A phenylalanine, set in a helix near a group of strands, is the most distinctive residue of the site considered here. The target is the UPF0738 protein D3H55_23215 from Bacillaceae, or possibly one domain of it, and the binder is a 64-residue minibinder.

Target sequence: MRKKIHLTKPDLLEEKLVLHSSDEVTESNLKPAGQVLVDSDNFSFVYFAESEEDYVLIHIQEECWEALKSAFEQKLPVFAGLGEIQFELEGLHHELEFLIENIEGNSNYGEEMVKKVEAVFLEKA

Starting binder: MKEYEEYIVMLIYERDKDGFELDDAKYFDALDEKDMKELEKEVEEYRKDPNYKVVLQFERREKR

The predicted pose of the binder on its target:
């Protein structure tokens, strides 16, 4: 099974947003793999990164979404806080805009996922 | 010891007169680097065409 990292603790700073995981992360030399996916089972957006050996799945959990929206509105870079390193989630805003647009009103994602996404990112009651 | 196979499903919607209709579904092995590179290429190509929308999601299947 591929390595999974769960980001659950947003930290919105003046110049950036850092999404922290409480798990100790040992991966180094991560680079973006350019894809963001929807995980309707876990209510997360999954950012693909590459290590030297494999892909690493970075789950952006629901707890981070409000801060993420704020960071996008302020045009702030977003980082994953991985222990002592911070890994920039390059292209995240662009990928998420695309996914949110596809999720809006789309029952293929499941009613609960759609409702959650619309409530946070599209300000639907 | 459950073992799961994880696939990325690219759902391809084509514009119809009142919205988008599911046209195709393509499966990529999330553990295969060649598949992941092809996925990246195809997503980029579909994004250039306003008559299509693509949706990426996980599908998990328990191994027999």
């Amino acid at each position: 099974m591929r390595k999974k990292i769960h980001l659950t603790k947003p930290d919105l700073l003046e110049e950036k947003l850092v999404l922290h995981s409480s798990d100790e992360v040992t991966e180094s030399n991560l680079k973006p793999a350019g894809q963001v996916l929807v995980d309707s089972d876990n209510f997360s957006f999954v950012y693909f990164a590459e290590s030297e050996e494999d892909y690493v799945l970075i789950h952006i959990q629901e707890e981070c979404w409000e801060a993420l929206k704020s960071a996008f509105e302020q045009k702030l870079p977003v980082f994953a806080g991985l222990g002592e390193i911070q890994f920039e989630l390059e292209g995240l805003h662009h990928e998420l805009e695309f996914l949110i647009e596809n999720i809006e009103g789309n029952s293929n994602y499941g009613e609960e996922m759609v409702k959650k996404v619309e409530a946070v990112f599209l300000e639907k009651a | 010891m459950k073992e799961y196979e994880e696939y990325i499903v690219m759902l391809i919607y084509e514009r119809d007169k009142d919205g988008f209709e599911l046209d195709d579904a393509k499966y990529f092995d999330a553990l295969d680097e060649k598949d992941m590179k092809e996925l990246e290429k195809e997503v980029e190509e579909y994004r250039k065409d306003p008559n299509y929308k693509v949706v990426l999601q996980f599908e998990r299947r328990e191994k027999r």

Nothing here has been measured: every structure and every effect on binding comes from a prediction model. Each mutant carries substitutions in the binder and is compared with the reference, the best design so far. At first this is the starting binder, which the model cannot place reliably on the target.

## Mutant 1

L56, in the binder's third strand, has no dependable contacts. How is L56Y predicted to affect recognition of the target?

Predicted recognition suffers. Tyrosine is bulkier and more polar than leucine, but the mutant's placement is also uncertain, so no contact explains the loss.

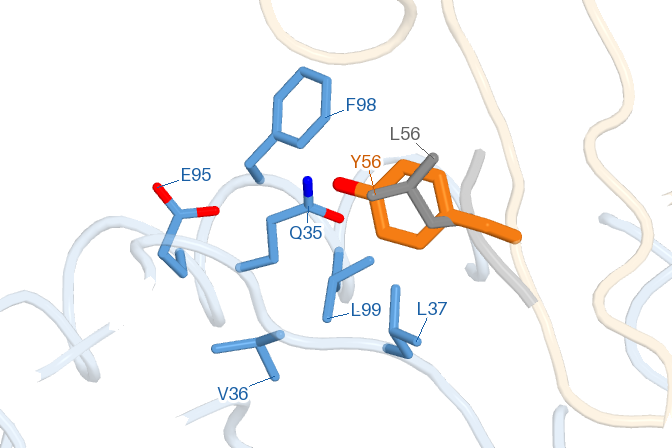
L56Y near target Q35, V36 and L37, with the old side chain gray, the new one orange and target residues blue. Here and below, any dashes link polar atoms that lie close in one sampled model; only those that persist from model to model count as bonds in the text.

## Mutant 2

I8V shortens a side chain in the first strand, and R47K exchanges positive residues in the helix. Neither original has a known partner. Is this mutant predicted to bind less well than the reference?

No, about as well. Both substitutions are conservative, and the binder's position stays unresolved.

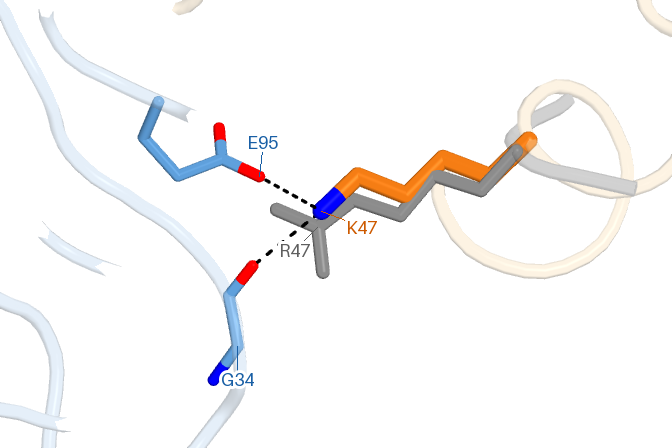
R47K near target G34 and E95, with the old binder laid onto the new pose.

## Mutant 3

L31I alters a loop and L56D the third strand, where neither leucine has established contacts. Is predicted binding diminished?

Yes, it is diminished, and no trustworthy complex emerges. Aspartate generally suits strands poorly, and both replacements of L56 accompany losses, so leucine may be preferred there.

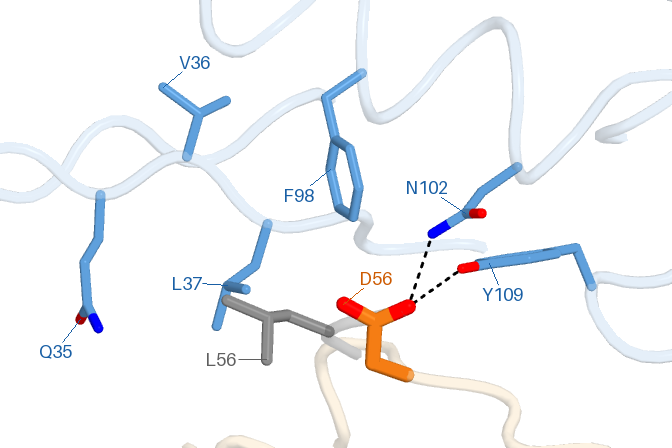
L56D with target Q35, V36, L37 and F98.

## Mutant 4

M36 in the helix and R60 in the third strand have no assignable partners. Do M36I and R60N render the binder less effective in the model?

Yes, less effective. A flexible side chain becomes branched and a positive charge disappears, but without a reliable structure neither can be blamed.

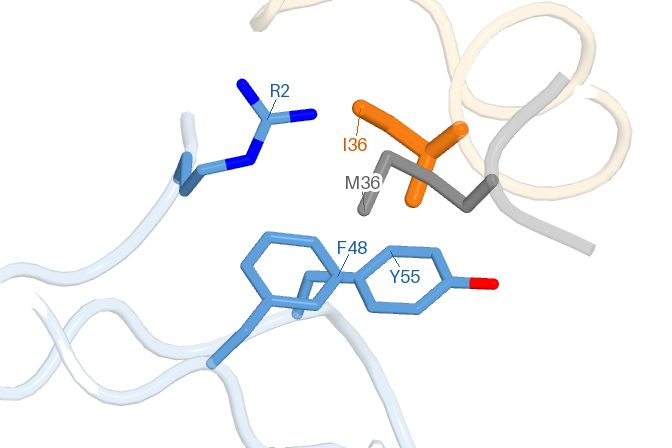
M36I with target R2, F48 and Y55.

## Mutant 5

K37L removes a positive charge from the helix, and R60E reverses one in the third strand. What the originals touch is uncertain. Would the pair tighten or loosen the predicted grip?

Loosen it. The pose remains doubtful, though a more negative binder might be a poorer match for this acidic target.

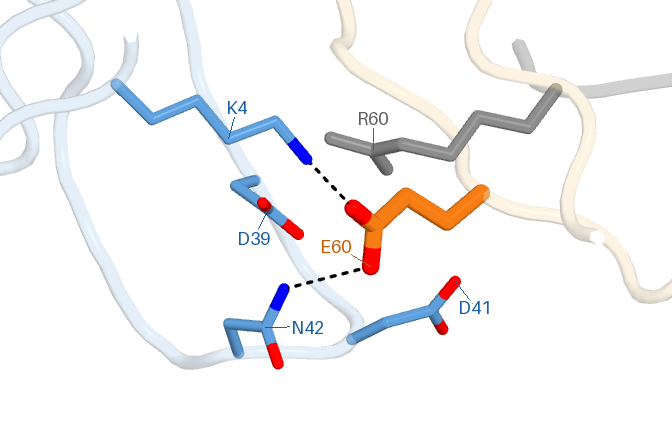
R60E with target K4, D39, D41 and N42.

## Mutant 6

A30V enlarges a loop residue and F58Y adds a hydroxyl in the third strand, both at positions without defined contacts. What happens to predicted recognition?

It looks essentially the same. The model still cannot settle on an arrangement, so this says little about what either position prefers.

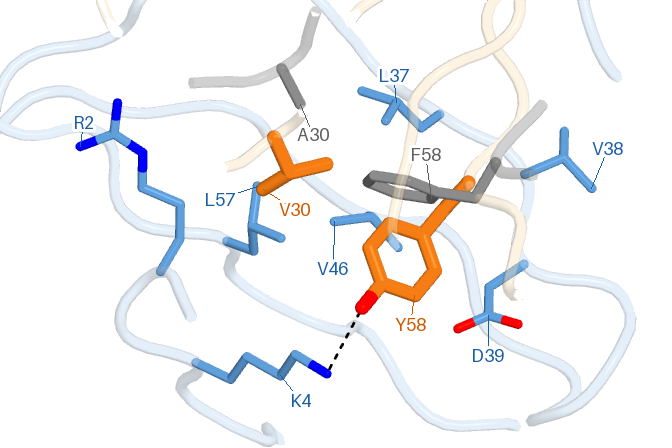
F58Y and A30V with target R2, L37, D39 and V46.

## Mutant 7

F58Y now comes with Q57M, its neighbor in the strand. Neither original can be matched to a target residue. Is this mutant expected to bind less well than the reference?

Yes, less well. Since F58Y is tolerated alongside A30V, suspicion falls on the methionine, although no dependable contacts support that inference.

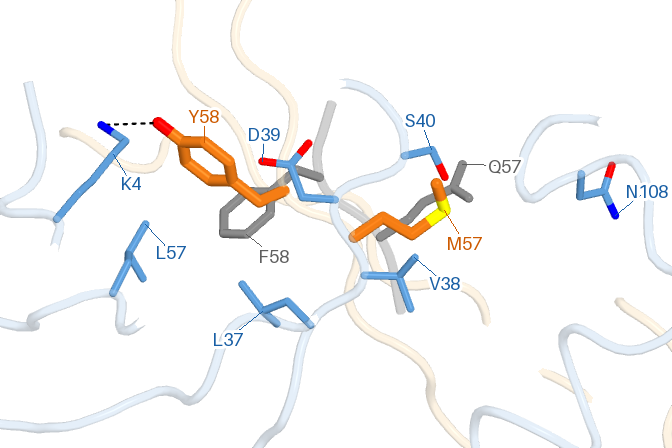
F58Y and Q57M with target L37, V38, D39 and S40.

## Mutant 8

E40D shortens an acidic side chain in the helix, and R60W puts a large aromatic in the third strand. Their predecessors' contacts are unknown. Is computed binding diminished?

Yes, diminished, with the placement still unclear. Aspartate's weak tendency to form helices or the loss of arginine could be responsible.

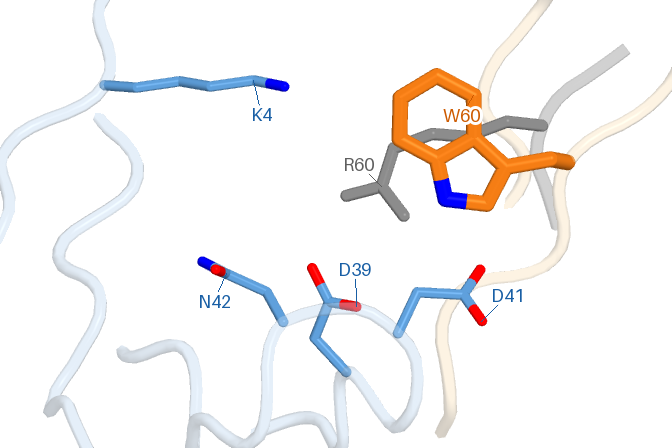
R60W with target K4, D39, D41 and N42.

## Mutant 9

E6 in the first strand and K53 in the third are charged residues with no identified partners. Do E6M and K53A make the binder less effective in the prediction?

Yes, less effective. Both charges go, and no credible interface appears to show why that might matter.

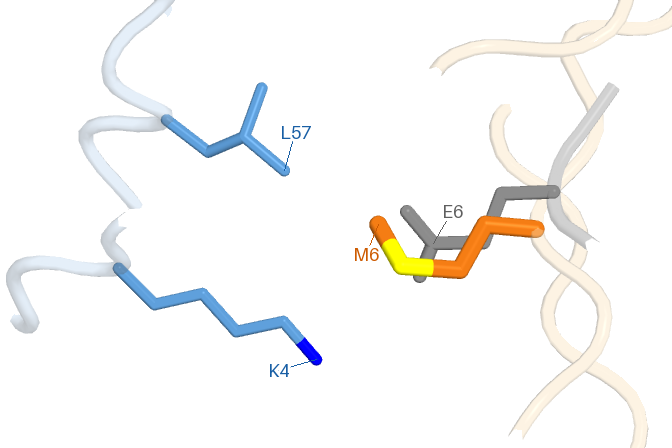
E6M with target K4 and L57.

## Mutant 10

K53F and R60I turn two positive residues of the third strand hydrophobic, again where contacts are undetermined. Would they tighten or loosen the modelled grip?

Loosen it, and the pose stays uncertain. Every mutant lacking R60 has fared worse, which hints that arginine is useful, but each also carries another substitution.

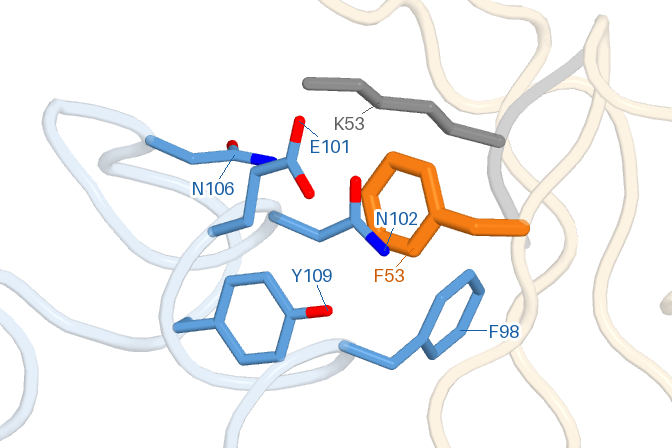
K53F with target F98, N102 and Y109.

## Mutant 11

V43 lies in the helix, with no reliable contacts. What does V43A do to predicted recognition of the target?

Recognition improves, and this mutant becomes the reference. The model now places the binder with confidence, with A43 just grazing target Q35. So light a contact hardly explains the gain. Alanine favors helices more than valine does, and its small size may let the helix settle against the target.

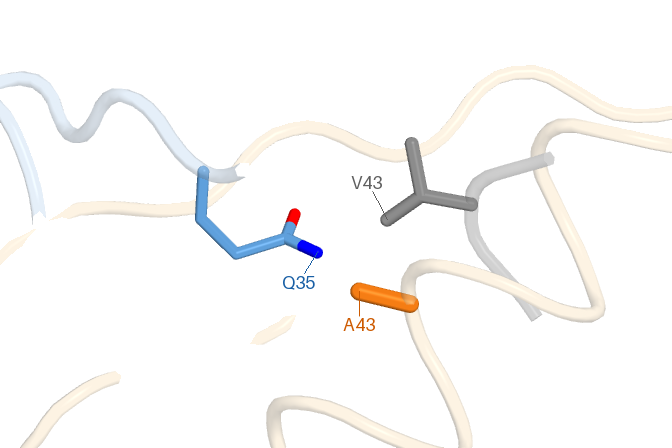
V43A beside target Q35.

## Mutant 12

R47, in the helix, hydrogen-bonds to target Q35 and forms a salt bridge with target E95. Q57, in the third strand, rests against target V38 and Y109 and hydrogen-bonds to the latter. With R47K and Q57Y, is the binder predicted to bind less well than the reference?

No, it is predicted to bind better, and both substitutions are kept. K47 preserves the arginine's interactions and adds a hydrogen bond to the backbone of target G34. Y57 gives up the hydrogen bond but still lies against V38 and Y109, nonpolar surfaces that plausibly suit a ring.

Elsewhere, binder Y13 and F20 meet target F98 and A43 sits closer against target Q35, while a salt bridge between binder E6 and target K4 goes. Neither substitution can take the credit alone.

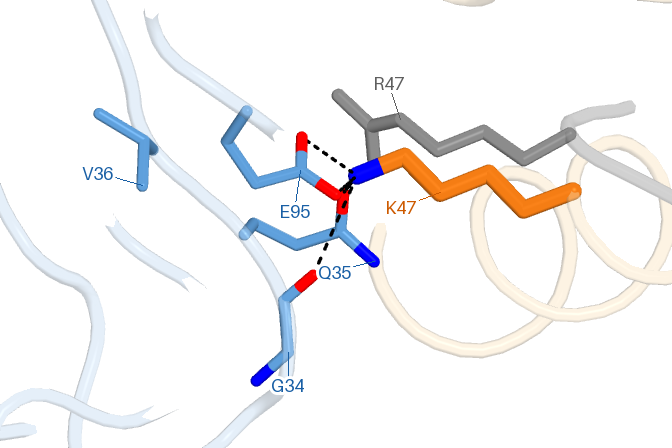
R47K with target G34, Q35 and E95.

## Mutant 13

K47 reaches from the helix to target G34, Q35 and E95, while binder V55, in the third strand, nestles against target F98, L99 and N102. Do K47T and V55L diminish predicted binding?

Yes, they do. T47 only brushes Q35, losing the hydrogen bonds and salt bridge, probably because threonine is short and uncharged. L55 keeps F98 and L99 but leaves N102, which also loses its hydrogen bond to binder Y13. New contacts between binder Y57 and target N108 apparently do not compensate.

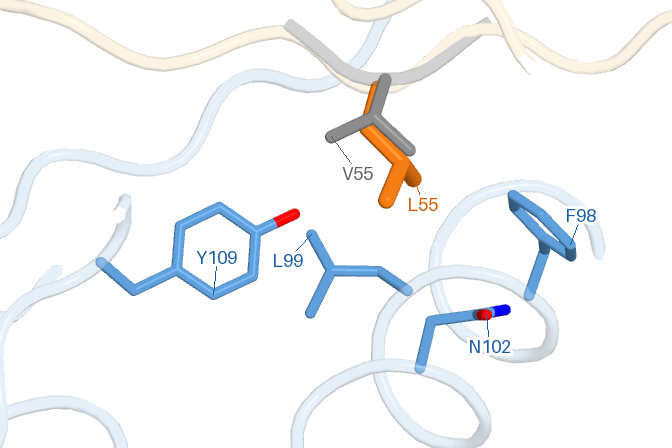
V55L with target F98, L99, N102 and Y109.

## Mutant 14

A30, in a loop, hydrogen-bonds through its backbone to target R2. E40, in the helix, leans on target Y55 and hydrogen-bonds to it, but lies near the like charge of target E50. Do A30G and E40F render the binder less effective in the model?

No, more effective, and both enter the reference. F40 fits among target A33, Q35, L37, F48 and Y55. Filling this largely hydrophobic patch while removing a repulsion is the likeliest reason, although E40F is not tested alone.

G30 makes no lasting contact, but the backbones of binder L31 and D32 take over the bonding to R2. The gain comes despite binder F20 leaving target F98 and binder E33 approaching the negative target D54.

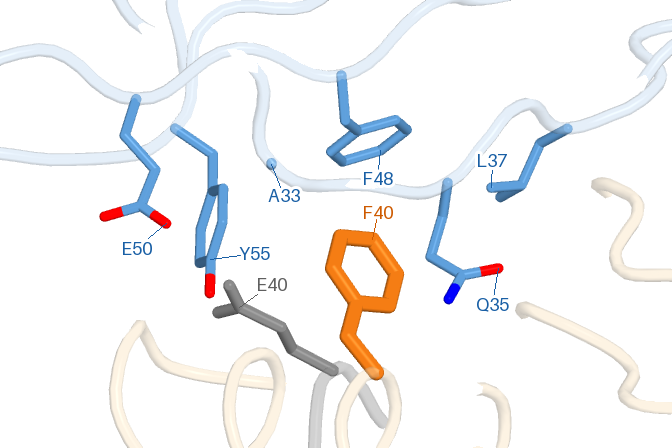
E40F with target A33, Q35, L37, F48, E50 and Y55.

## Mutant 15

A43, in the helix, lightly touches target Q35. F58, in the third strand, lies against target L37, D39, V46, F48 and L57, and its backbone pairs with that of target V38. Would A43V and F58M tighten or loosen the predicted grip?

Loosen it. M58 keeps the backbone pairing and touches L37 and D39, but loses V46, F48 and L57, suggesting that methionine cannot fill the ring's place. V43 presses on Q35, and binder F40 loses target L37. Restoring valine may also undo the earlier benefit of alanine.

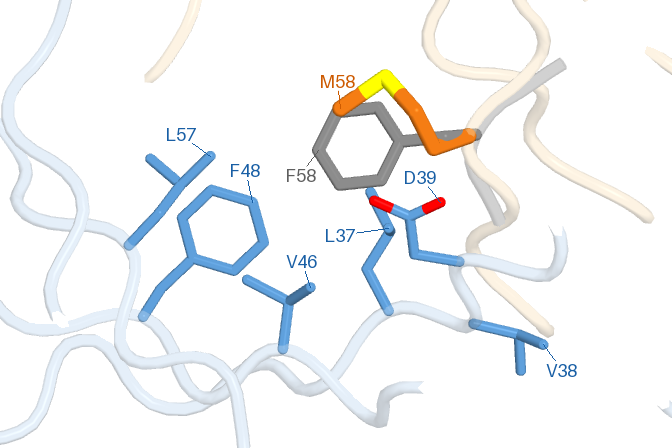
F58M with target L37, V38, D39, V46, F48 and L57.

## Mutant 16

L11, in the first strand, skims target N102 and Y109. E33, in the helix, rests on target D54 and Y55 despite sharing the aspartate's charge. How do L11F and E33D affect predicted recognition?

Recognition suffers greatly. F11 only grazes Y109. D33 gains a salt bridge with target R2 but loses the packing against D54 and Y55, while staying near D54's charge. Binder Y57 also picks up target S40. These shifts do not readily explain so large a loss, though the bulky ring or shorter acid might disturb the binder's own fold.

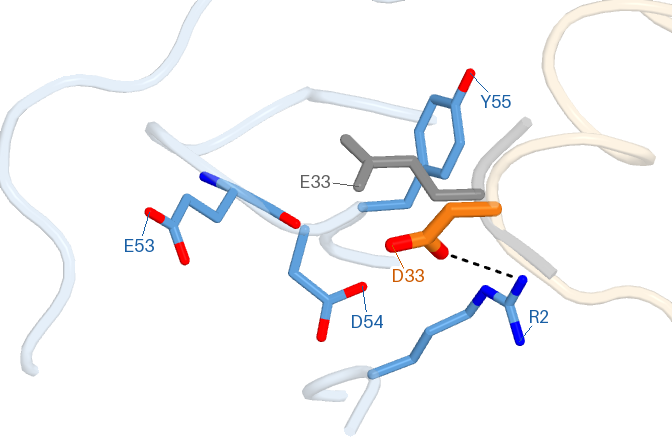
E33D with target R2, E53, D54 and Y55.

## Mutant 17

In the third strand, binder V55 touches target F98, L99 and N102, and F58 covers the hydrophobic patch around target V46. With V55A and F58I, is the binder expected to bind less well than the reference?

Yes, less well. A55 retains only F98. Like methionine, I58 keeps L37, D39 and the backbone pairing but misses target V46, F48 and L57. The binder's loop also loses its bonds to target R2. Both smaller side chains probably leave gaps.

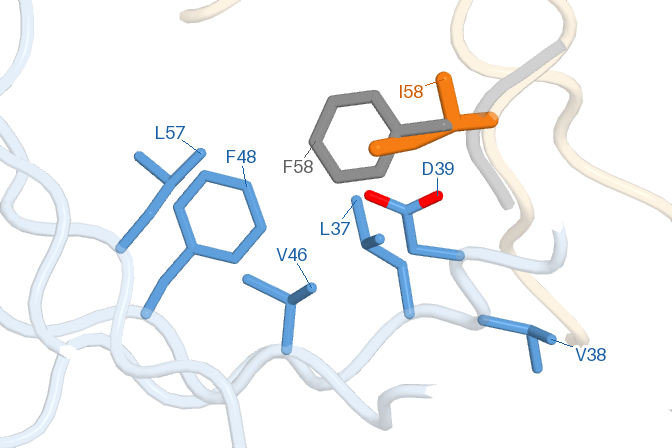
F58I with target L37, V38, D39, V46, F48 and L57.

## Mutant 18

In the helix, A43 makes slight contact with target Q35, and E44 hydrogen-bonds to the same residue. Is predicted binding diminished by A43H and E44L?

Yes, sharply. H43 lies against Q35 and forms its own hydrogen bond to it, but L44 has no consistent partner. Binder E33 gains a salt bridge with target R2 as the loop's backbone bonds to R2 vanish. Histidine may crowd the helix out of position, and leucine cannot replace glutamate's hydrogen bond; their shares of the loss cannot be separated.

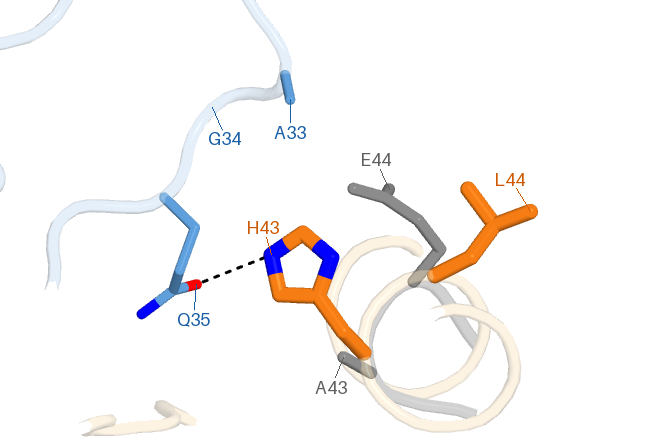
A43H and E44L near target A33, G34 and Q35, with the old binder laid onto the new pose.

## What the target wants

The best design is mutant 14, carrying A30G, E40F, V43A, R47K and Q57Y. It is predicted to bind far better than the start, with a confidently modelled interface.

Final binder: MKEYEEYIVMLIYERDKDGFELDDAKYFDGLDEKDMKELFKEAEEYKKDPNYKVVLYFERREKR

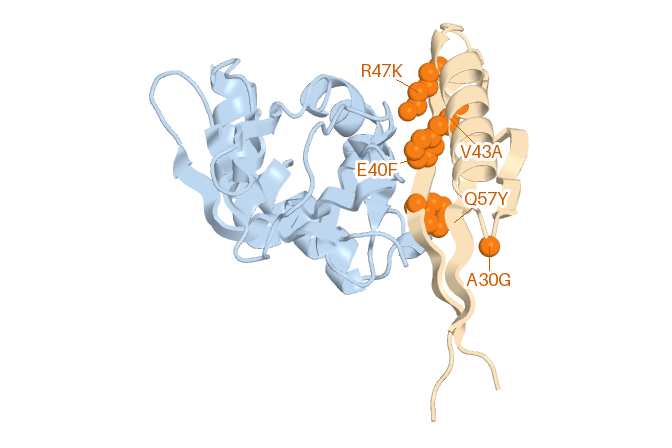
The whole final complex, with the target pale blue, the binder pale orange and side chains that differ from the start as orange spheres.

The predictions favor a binder whose third strand pairs with the backbone of target V38 through L56 and F58, with phenylalanines at binder positions 40 and 58 covering the hydrophobic surface around target L37 and F48. Binder I8 and M36 add to that cover. Against target F98 and N102, they favor valine at binder position 55, supported by Y13, while binder Y57 lies against target V38 and Y109.

Around this core, the favored design has a small alanine at 43, a hydrogen-bonding glutamate at 44 facing target Q35, and a long positive side chain at 47 for target E95. Binder R60 forms salt bridges with target D39 and D41, which may explain the earlier losses when it is replaced.

The predictions argue against tyrosine at 56 and, less firmly because the substitutions come in pairs, against an acid at 40, bulk at 43, a short neutral residue at 47, resizing V55, a non-aromatic residue at 58, and L11F combined with E33D. A new hydrogen bond or salt bridge is no guarantee, since the mutants with the largest predicted losses both gain such contacts.